# A nanobody against an RNA-binding S4 domain

The target was an RNA-binding S4 domain-containing protein from the Terrabacteria group, of which this sequence may be a single domain.

Target sequence: MRVDKYLQISQLVRRRVMAQRLCDAGRIQINERRAKPAAPVAVGDVLDVNLGERRLRVRVLHLPASPREAARTAPFEILDQERTGRWP

Starting nanobody: QVQLVESGGGLVQAGGSLRLSCAASGSISDIFLSGWYRQAPGKERELVAAILGDFIIIYADSVKGRFTISRDNAKNTVYLQMNSLKPEDTAVYYCNFVILGDVPDVVLPQDYWGKGTPVTVSS

Predicted complex (target, then binder):
């Protein structure tokens, strides 16, 4: 499954076009490597989402077939939420 | 531009309750995160509760079972219901919105913070 689709179907990012833009802006890493929108996601991968002044890290638990499946069984576990800089 | 207006703080006795509100005004597109952080004197700002996307909810362990976060998407307003308050909950509470921009050439998450709402819990 493409990472841009995974971000949308797991409901981390509401719209797939925004997931693609985050990837293109270098805001998404898979296993500490910058990911293009088409980059494959596998179970056990660590996704890093750079939100500017903080980042969110999650471990992939499964690849949902639908947003409904993602809502019933968590597709990832949250590893941490760290600041990338000082408070504003 | 987005502006945040917080309300609901104040002084309360231990065991009491407060409800914080934070209304986001302006042109709101995709909300990635909305929630509450707090900072006690001499400590770093810490997460209290957040909603990721539309319904993934995170709580700090210290507030689980006592605090409830919710959001009214029609009003772009996030709420924190704080029950069974303890003196260690005393802090300035800041609401936070992380909004994904809609401009094609600028895809930076925009981090918005309220000015802070003091909460004091007396023993």
């Amino acid at each position: 499954m493409r990472v841009d689709k995974y971000l949308q179907i797991s409901q981390l990012v509401r719209r797939r076009v925004m997931a693609q833009r985050l990837c293109d802006a270098g805001r998404i890493q898979i296993n500490e490597r910058r990911a293009k929108p088409a980059a494959p996601v596998a179970v056990g991968d660590v996704l890093d989402v750079n939100l500017g002044e903080r980042r969110l890290r999650v471990r992939v638990l499964h690849l949902p077939a639908s947003p409904r499946e993602a809502a019933r069984t968590a597709p990832f576990e949250i590893l941490d939420q760290e600041r990338t800089g000082r408070w504003p | 531009q987005v502006q945040l207006v917080e309300s609901g703080g104040g002084l309360v006795q231990a065991g009491g309750s407060l409800r914080l509100s934070c209304a986001a005004s302006g042109s709101i597109s995709d909300i990635f995160l909305s929630g509450w952080y707090r900072q006690a004197p001499g400590k770093e700002r810490e997460l209290v509760a957040a909603i990721l996307g539309d319904f993934i909810i995170i709580y700090a362990d210290s507030v689980k079972g006592r605090f409830t976060i919710s959001r009214d998407n029609a009003k772009n307003t996030v709420y924190l219901q704080m029950n069974s308050l303890k003196p260690e909950d005393t802090a300035v509470y800041y609401c936070n919105f992380v909004i994904l921009g809609d401009v094609p050439d600028v895809v930076l998450p925009q981090d918005y913070w309220g000015k802070g709402t003091p909460v004091t819990v007396s023993s």

The site combined hydrophobic target residues (Leu12, Met18, Leu22, Leu51, Leu56, Trp87) with arginines (Arg14, Arg15, Arg21, Arg54). Numbering ran sequentially along each chain, without an antibody scheme. Each trial mutated the nanobody's parent sequence, meaning the best design up to that point. All structures and effects on binding were a prediction model's estimates, and none was measured.

## 1. p.Pro109Ile

Pro109, in CDR3, lay against the target's Leu22, Arg27 and Leu51. In the p.Pro109Ile variant, binding was predicted to be stronger than in the parent sequence, and the mutation was kept. Ile109 touched only Leu51, but the binder's Leu100 now reached that leucine too, and its Asp102 paired with the target's Arg21. Removing proline's backbone constraint may have let the loop settle better.

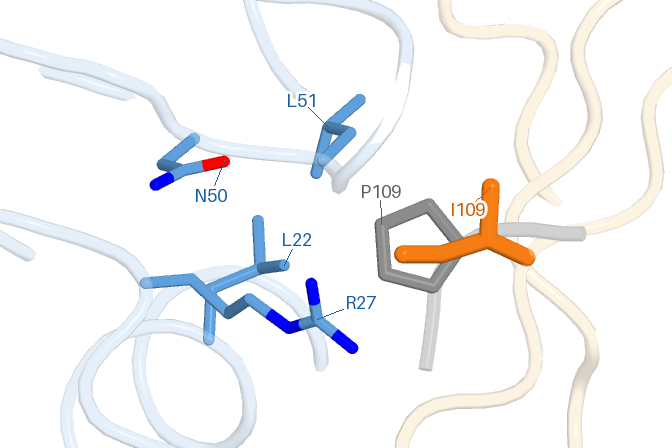
The p.Pro109Ile mutation, with the old side chain gray, the new one orange and target residues Leu22, Arg27 and Leu51 blue. Throughout, dashed lines are the polar contacts of just the one model drawn; only those that persist from model to model count as bonds in the text.

## 2. p.Ser29Trp

Ser29, in CDR1, hydrogen-bonded through its backbone to the target's Arg14. After p.Ser29Trp, the binder showed a predicted loss in affinity, and the parent sequence stood. Tryptophan preserved that bond and added contact with the target's Arg15, so the contacts did not explain the loss.

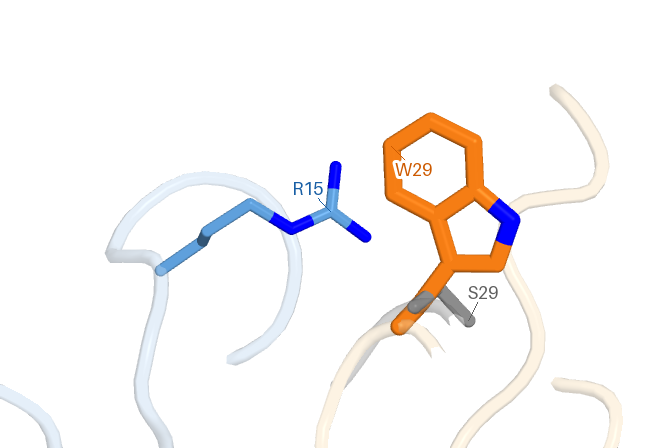
The p.Ser29Trp mutation beside target Arg15.

## 3. p.Asp30Phe and p.Gly53Lys

Asp30, in CDR1, formed a salt bridge and a backbone hydrogen bond with the target's Arg15 and touched Met18. Gly53, in CDR2, grazed the target's Gln11 and Leu12. The double mutant was predicted to perform far worse and was discarded. It could not be placed reliably. Removing an acid and adding a base near arginines probably spoiled the charge match, though bulk may also have mattered.

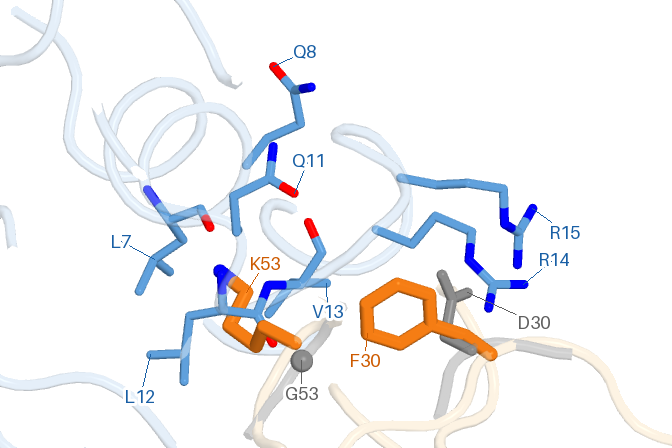
The p.Asp30Phe and p.Gly53Lys variant, laid onto the parent's pose, near target Gln11, Leu12, Arg14 and Arg15.

## 4. p.Leu33Asp and p.Asp54Tyr

Leu33, in CDR1, brushed the target's Arg54 and Trp87. Asp54, in CDR2, bonded backbone to backbone with the target's Gln11 and paired with Arg14. Modelled binding was about as strong as before, and the parent sequence remained. Asp33 gained a salt bridge to the target's Arg54, which lost its bonds to the binder's Tyr37, Asn96 and Asp111. Tyr54 kept the backbone bond but traded charge pairing for packing. Gains and losses may have cancelled.

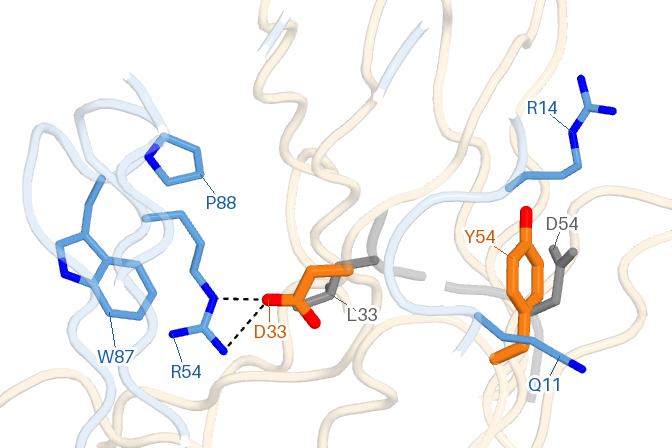
The p.Leu33Asp and p.Asp54Tyr mutations with target Gln11, Arg14, Arg54 and Trp87.

## 5. p.Asp54Gln and p.Val98Ile

The binder's Asp54 still engaged the target's Gln11 and Arg14, while Val98, in CDR3, rested on the target's Arg54. After these mutations, computed affinity rose, and both entered the parent sequence. Gln54 kept the backbone bond and lay along Gln11 and Arg14, with the binder's Asp30 taking over the salt bridge to Arg14. The larger Ile98 also reached the target's Leu51. Either change could have supplied the gain.

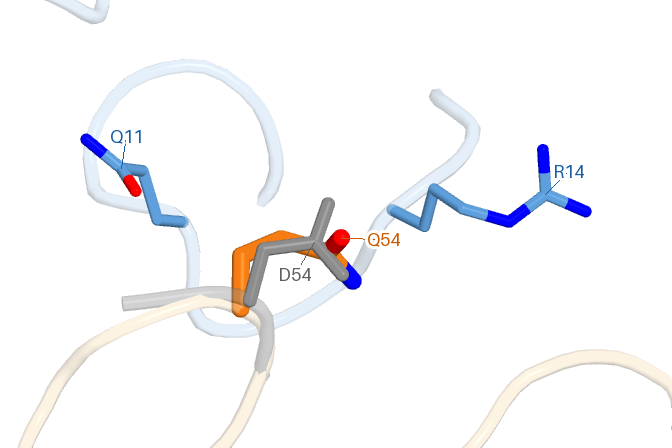
The p.Asp54Gln mutation beside target Gln11 and Arg14.

## 6. p.Asp30Leu and p.Ile109Val

Asp30 now paired with the target's Arg14 and Arg15, and Ile109 touched its Arg27 and Leu51. This form was predicted to fare far worse against the target and was dropped. Leu30 met Arg14 and Met18 but could form no salt bridge, and the shorter Val109 retained only Leu51. The lost charge was a plausible cause, though it was not isolated.

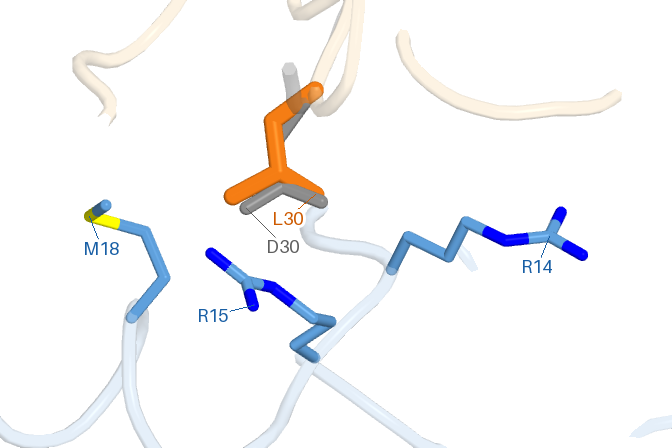
The p.Asp30Leu mutation with target Arg14, Arg15 and Met18.

## 7. p.Asp30Tyr and p.Ile98Arg

Asp30 bridged the target's Arg14 and Arg15, and Ile98 sat against its Leu51 and Arg54. Predicted binding was far weaker, leaving the parent sequence unchanged. No dependable binding mode emerged. Tyrosine removed a negative charge, while arginine put a positive one beside a leucine and another arginine, and both were likely liabilities.

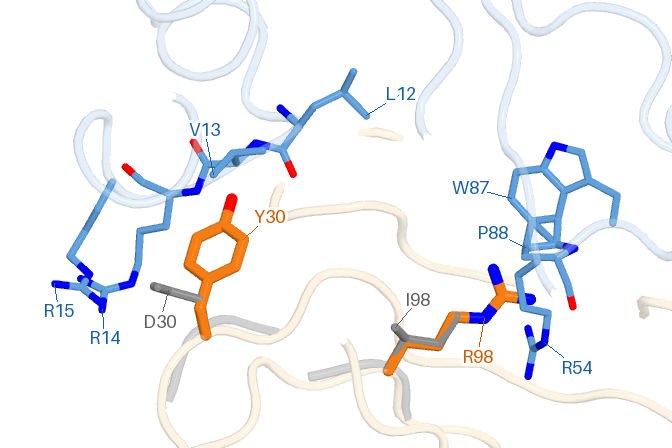
The p.Ile98Arg and p.Asp30Tyr variant, laid onto the parent's pose, near target Arg14, Arg15 and Arg54.

## 8. p.Phe32His and p.Asp102Gly

Phe32, in CDR1, nestled among the target's Leu12, Val49, Leu51 and Leu56. Asp102, in CDR3, paired with its Arg15 and Arg21. These mutations brought a large predicted loss in affinity and were rejected. The complex's geometry became uncertain. Polar histidine presumably suited the hydrophobic cluster poorly, and glycine offered the arginines no countercharge.

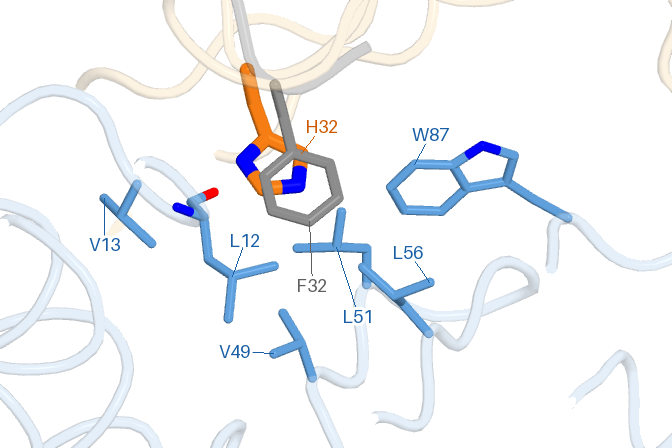
The p.Phe32His mutation among target Leu12, Val49, Leu51 and Leu56.

## 9. p.Gly53Tyr and p.Phe55Arg

In CDR2, Gly53 lay just within reach of the target's Gln11 and Leu12, and Phe55 leaned on Gln11. The variant performed far worse in the prediction and was set aside. Its placement was unreliable. As in trial 3, a large residue replaced Gly53 and positive charge was added, so crowding or repulsion could have been responsible.

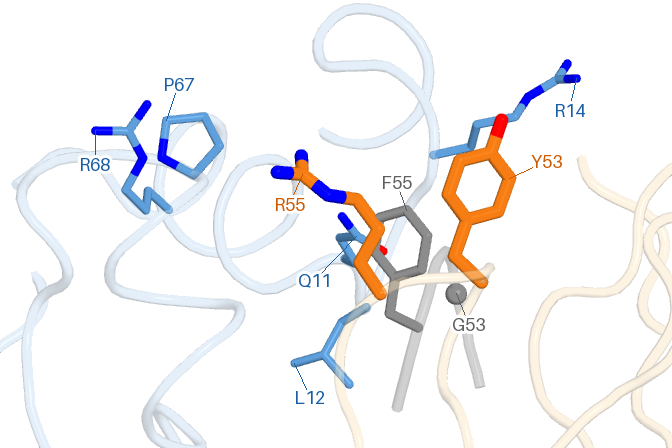
The p.Phe55Arg and p.Gly53Tyr mutations near target Gln11, Leu12, Arg14 and Arg68.

## 10. p.Ile58Arg and p.Val103Ile

Ile58, in CDR2, contacted the target's Ile78, while Val103, in CDR3, skimmed its Arg21. In this variant, computed binding was far weaker, and neither mutation was retained. Ile103 remained peripheral, but Arg58 left Ile78 and scarcely reached the target's Gln81. The binder's Gln54 lost its backbone bond and Ile56 lost the target's Phe76, suggesting that the charged side chain displaced CDR2.

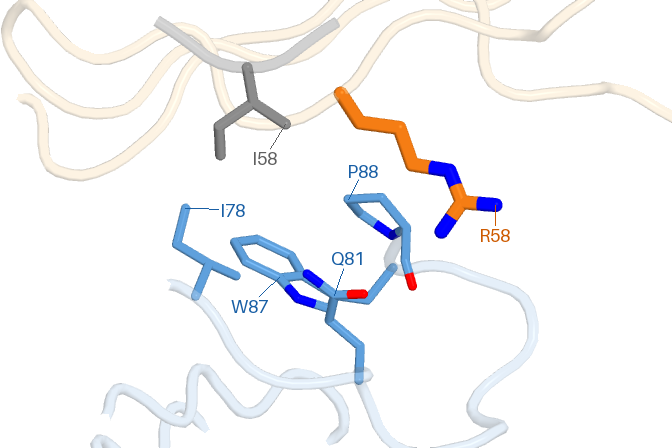
The p.Ile58Arg mutation with target Ile78, Gln81 and Trp87.

## 11. p.Leu33Ala and p.Leu100Tyr

Leu33 touched the target's Trp87, and Leu100, in CDR3, its Met18. After the double mutation, predicted affinity fell sharply, and the parent sequence stood. Ala33 still met Trp87, and Tyr100 added the target's Leu22. However, the binder's Phe32 lost Val49 and Leu56, and Ile98 lost Leu51. The bulkier ring may have pushed its neighbours off the target's hydrophobic cluster.

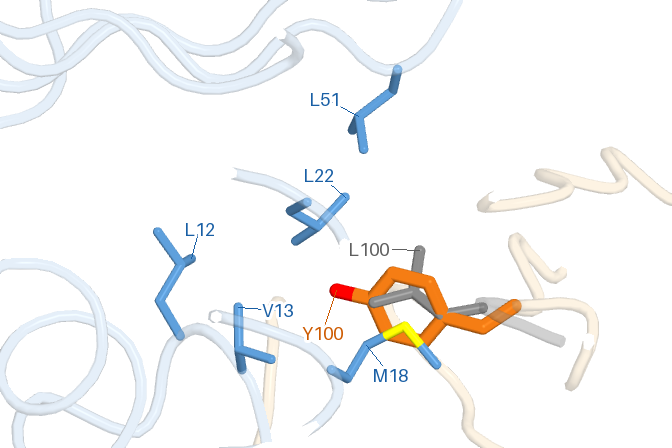
The p.Leu100Tyr mutation with target Met18, Leu22 and Leu51.

## 12. p.Leu100Phe and p.Asp111Thr

Leu100 rested on the target's Met18, and Asp111, also in CDR3, formed a salt bridge with its Arg54. This form was predicted to perform worse and was not adopted. Phe100 spread onto the target's Leu22 and Leu51, but the binder's Phe32 again lost Leu56, and Thr111 made only glancing contact with Arg54. The extra packing apparently failed to offset those losses.

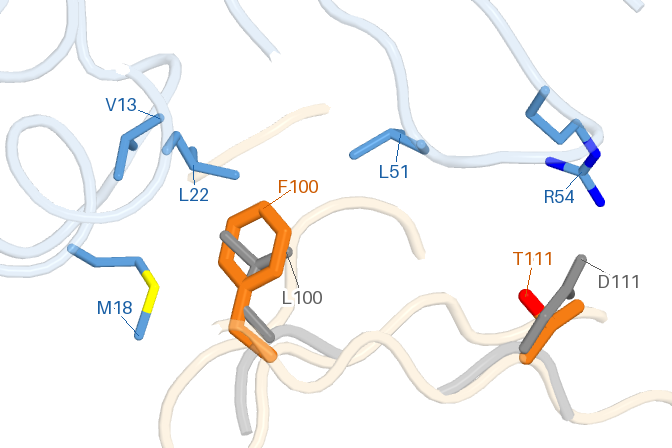
The p.Leu100Phe and p.Asp111Thr mutations with target Met18, Leu22, Leu51 and Arg54.

## 13. p.Phe32Pro and p.Leu33Met

Phe32 occupied the target's hydrophobic cluster, and Leu33 lay against its Trp87. Modelled binding was weaker, so the parent sequence was retained. Pro32 reached only the target's Leu51, and Met33 left Trp87 for a faint contact with Gln81. The binder's Ser29 and Asp30 gained hydrogen bonds, but these probably could not replace the buried aromatic ring.

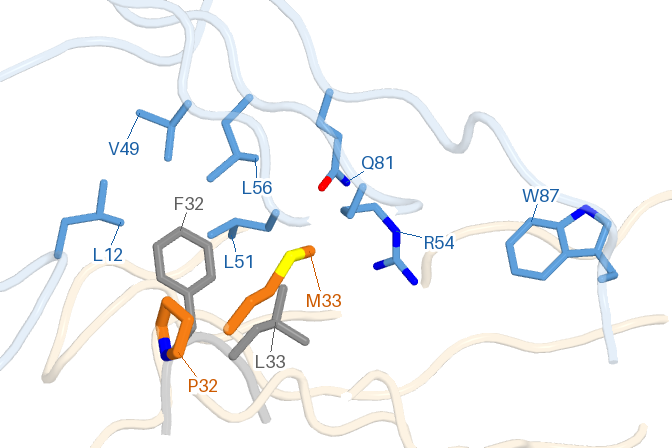
The p.Phe32Pro and p.Leu33Met mutations with target Leu12, Leu51, Leu56, Gln81 and Trp87.

## 14. p.Asp30Glu and p.Leu52Phe

Asp30 paired with the target's Arg14 and Arg15, while Leu52, in CDR2, contacted its Leu12, Leu56 and Trp87. The binder showed a computed loss in affinity, and both mutations were dropped. Glu30 kept the Arg15 salt bridge and exchanged the other for a hydrogen bond to Arg14's backbone. Phe52 retained only Leu56, suggesting that its flat ring fitted less well than branched leucine.

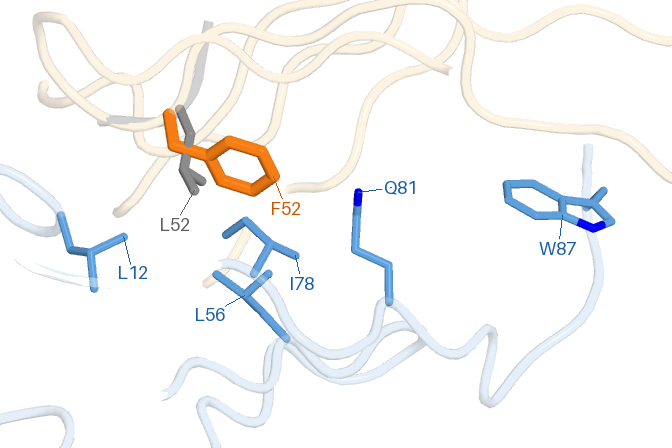
The p.Leu52Phe mutation with target Leu12, Leu56 and Trp87.

## 15. p.Leu33Glu and p.Phe55Ile

Leu33 adjoined the target's Trp87, and Phe55 its Gln11. Against the target, this form was predicted to perform better, and it became the parent sequence. Glu33 lay along the target's Arg54 and formed a salt bridge, although the binder's Tyr37 and Asn96 lost their hydrogen bonds to that arginine. Ile55 touched the target's Gln11 and Ala71. Glutamate's extra length may have suited Arg54 better than aspartate had in trial 4, though the accompanying mutations differed.

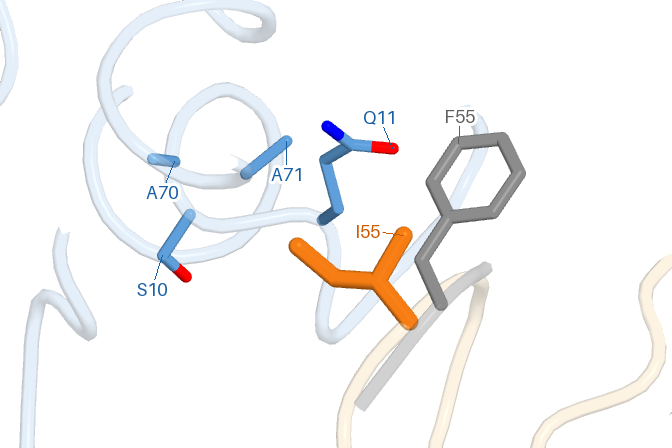
The p.Phe55Ile mutation beside target Gln11 and Ala71.

## 16. p.Ile55Phe

Ile55 touched the target's Gln11 and Ala71. In the reverted variant, predicted binding was about as strong as in the parent sequence, which kept isoleucine. Phenylalanine met the same residues. The position thus seemed to accept either hydrophobic side chain, pointing to Glu33 as the source of the preceding gain.

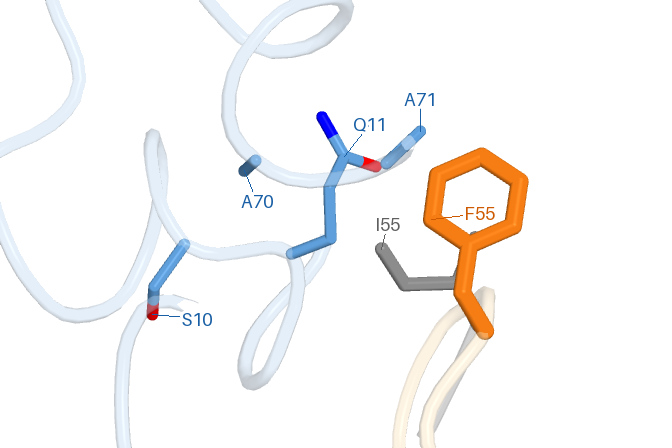
The p.Ile55Phe mutation beside target Gln11 and Ala71.

## 17. p.Asp30Glu and p.Pro104Gly

Asp30 paired with the target's Arg14 and Arg15, and Pro104, in CDR3, grazed its Arg21. After these mutations, the binder showed a predicted gain in affinity, and both were kept. Glu30 paired with Arg15, bonded to Arg14's backbone and touched the target's Met18, while the binder's Ser29 gained hydrogen bonds to Arg14 and Arg15. Gly104 stayed peripheral but may have relaxed the loop. Since Glu30 also appeared in trial 14, the accompanying mutation evidently mattered.

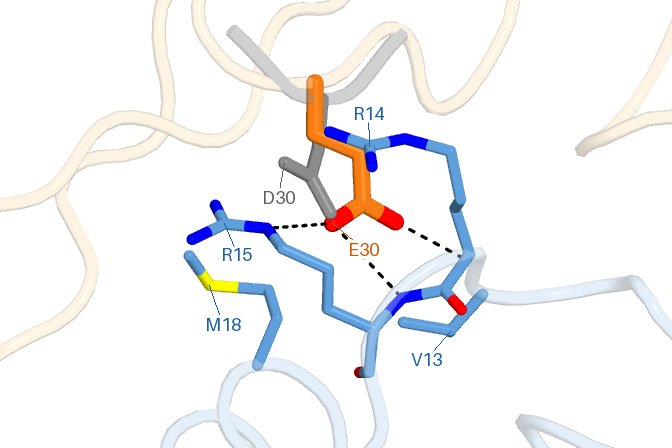
The p.Asp30Glu mutation with target Arg14, Arg15 and Met18.

## What the target favored

The best design carried p.Asp30Glu, p.Leu33Glu, p.Asp54Gln, p.Phe55Ile, p.Val98Ile, p.Pro104Gly and p.Pro109Ile. It was predicted to bind far better than the starting nanobody, with a confidently modelled interface.

Final sequence: QVQLVESGGGLVQAGGSLRLSCAASGSISEIFESGWYRQAPGKERELVAAILGQIIIIYADSVKGRFTISRDNAKNTVYLQMNSLKPEDTAVYYCNFIILGDVGDVVLIQDYWGKGTPVTVSS

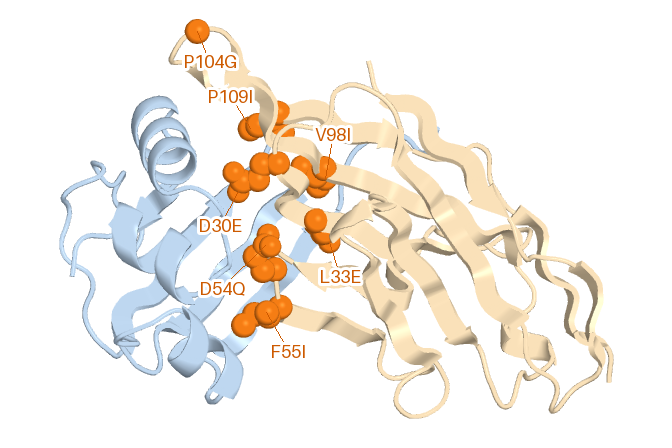
The final complex, with the target pale blue, the binder pale orange and side chains differing from the start as orange spheres.

The predictions favored a hydrophobic centre flanked by acids. The binder's Phe32 filled the cluster formed by the target's Leu12, Val13, Val49, Leu51 and Leu56. Aliphatic side chains at binder positions 52, 58, 98, 100 and 109 covered the surrounding surface, while position 55 accepted isoleucine or phenylalanine. Framework residues Tyr37, Arg45 and Trp113 gathered around the target's Arg83 and Trp87.

Acids were favored facing the target's arginines: binder position 30 opposite Arg15, 33 opposite Arg54, 102 opposite Arg15 and Arg21, and 111 opposite Arg54 or, finally, Arg83. Binder position 54 managed without its charge while its backbone held the target's Gln11.

The predictions disfavored added positive charge, uncharged residues at binder position 30, replacement of Phe32, large residues at 53, and aromatic rings at 29, 52 or 100. Apart from position 29, these warnings rested on paired mutations, so individual contributions remained inferences.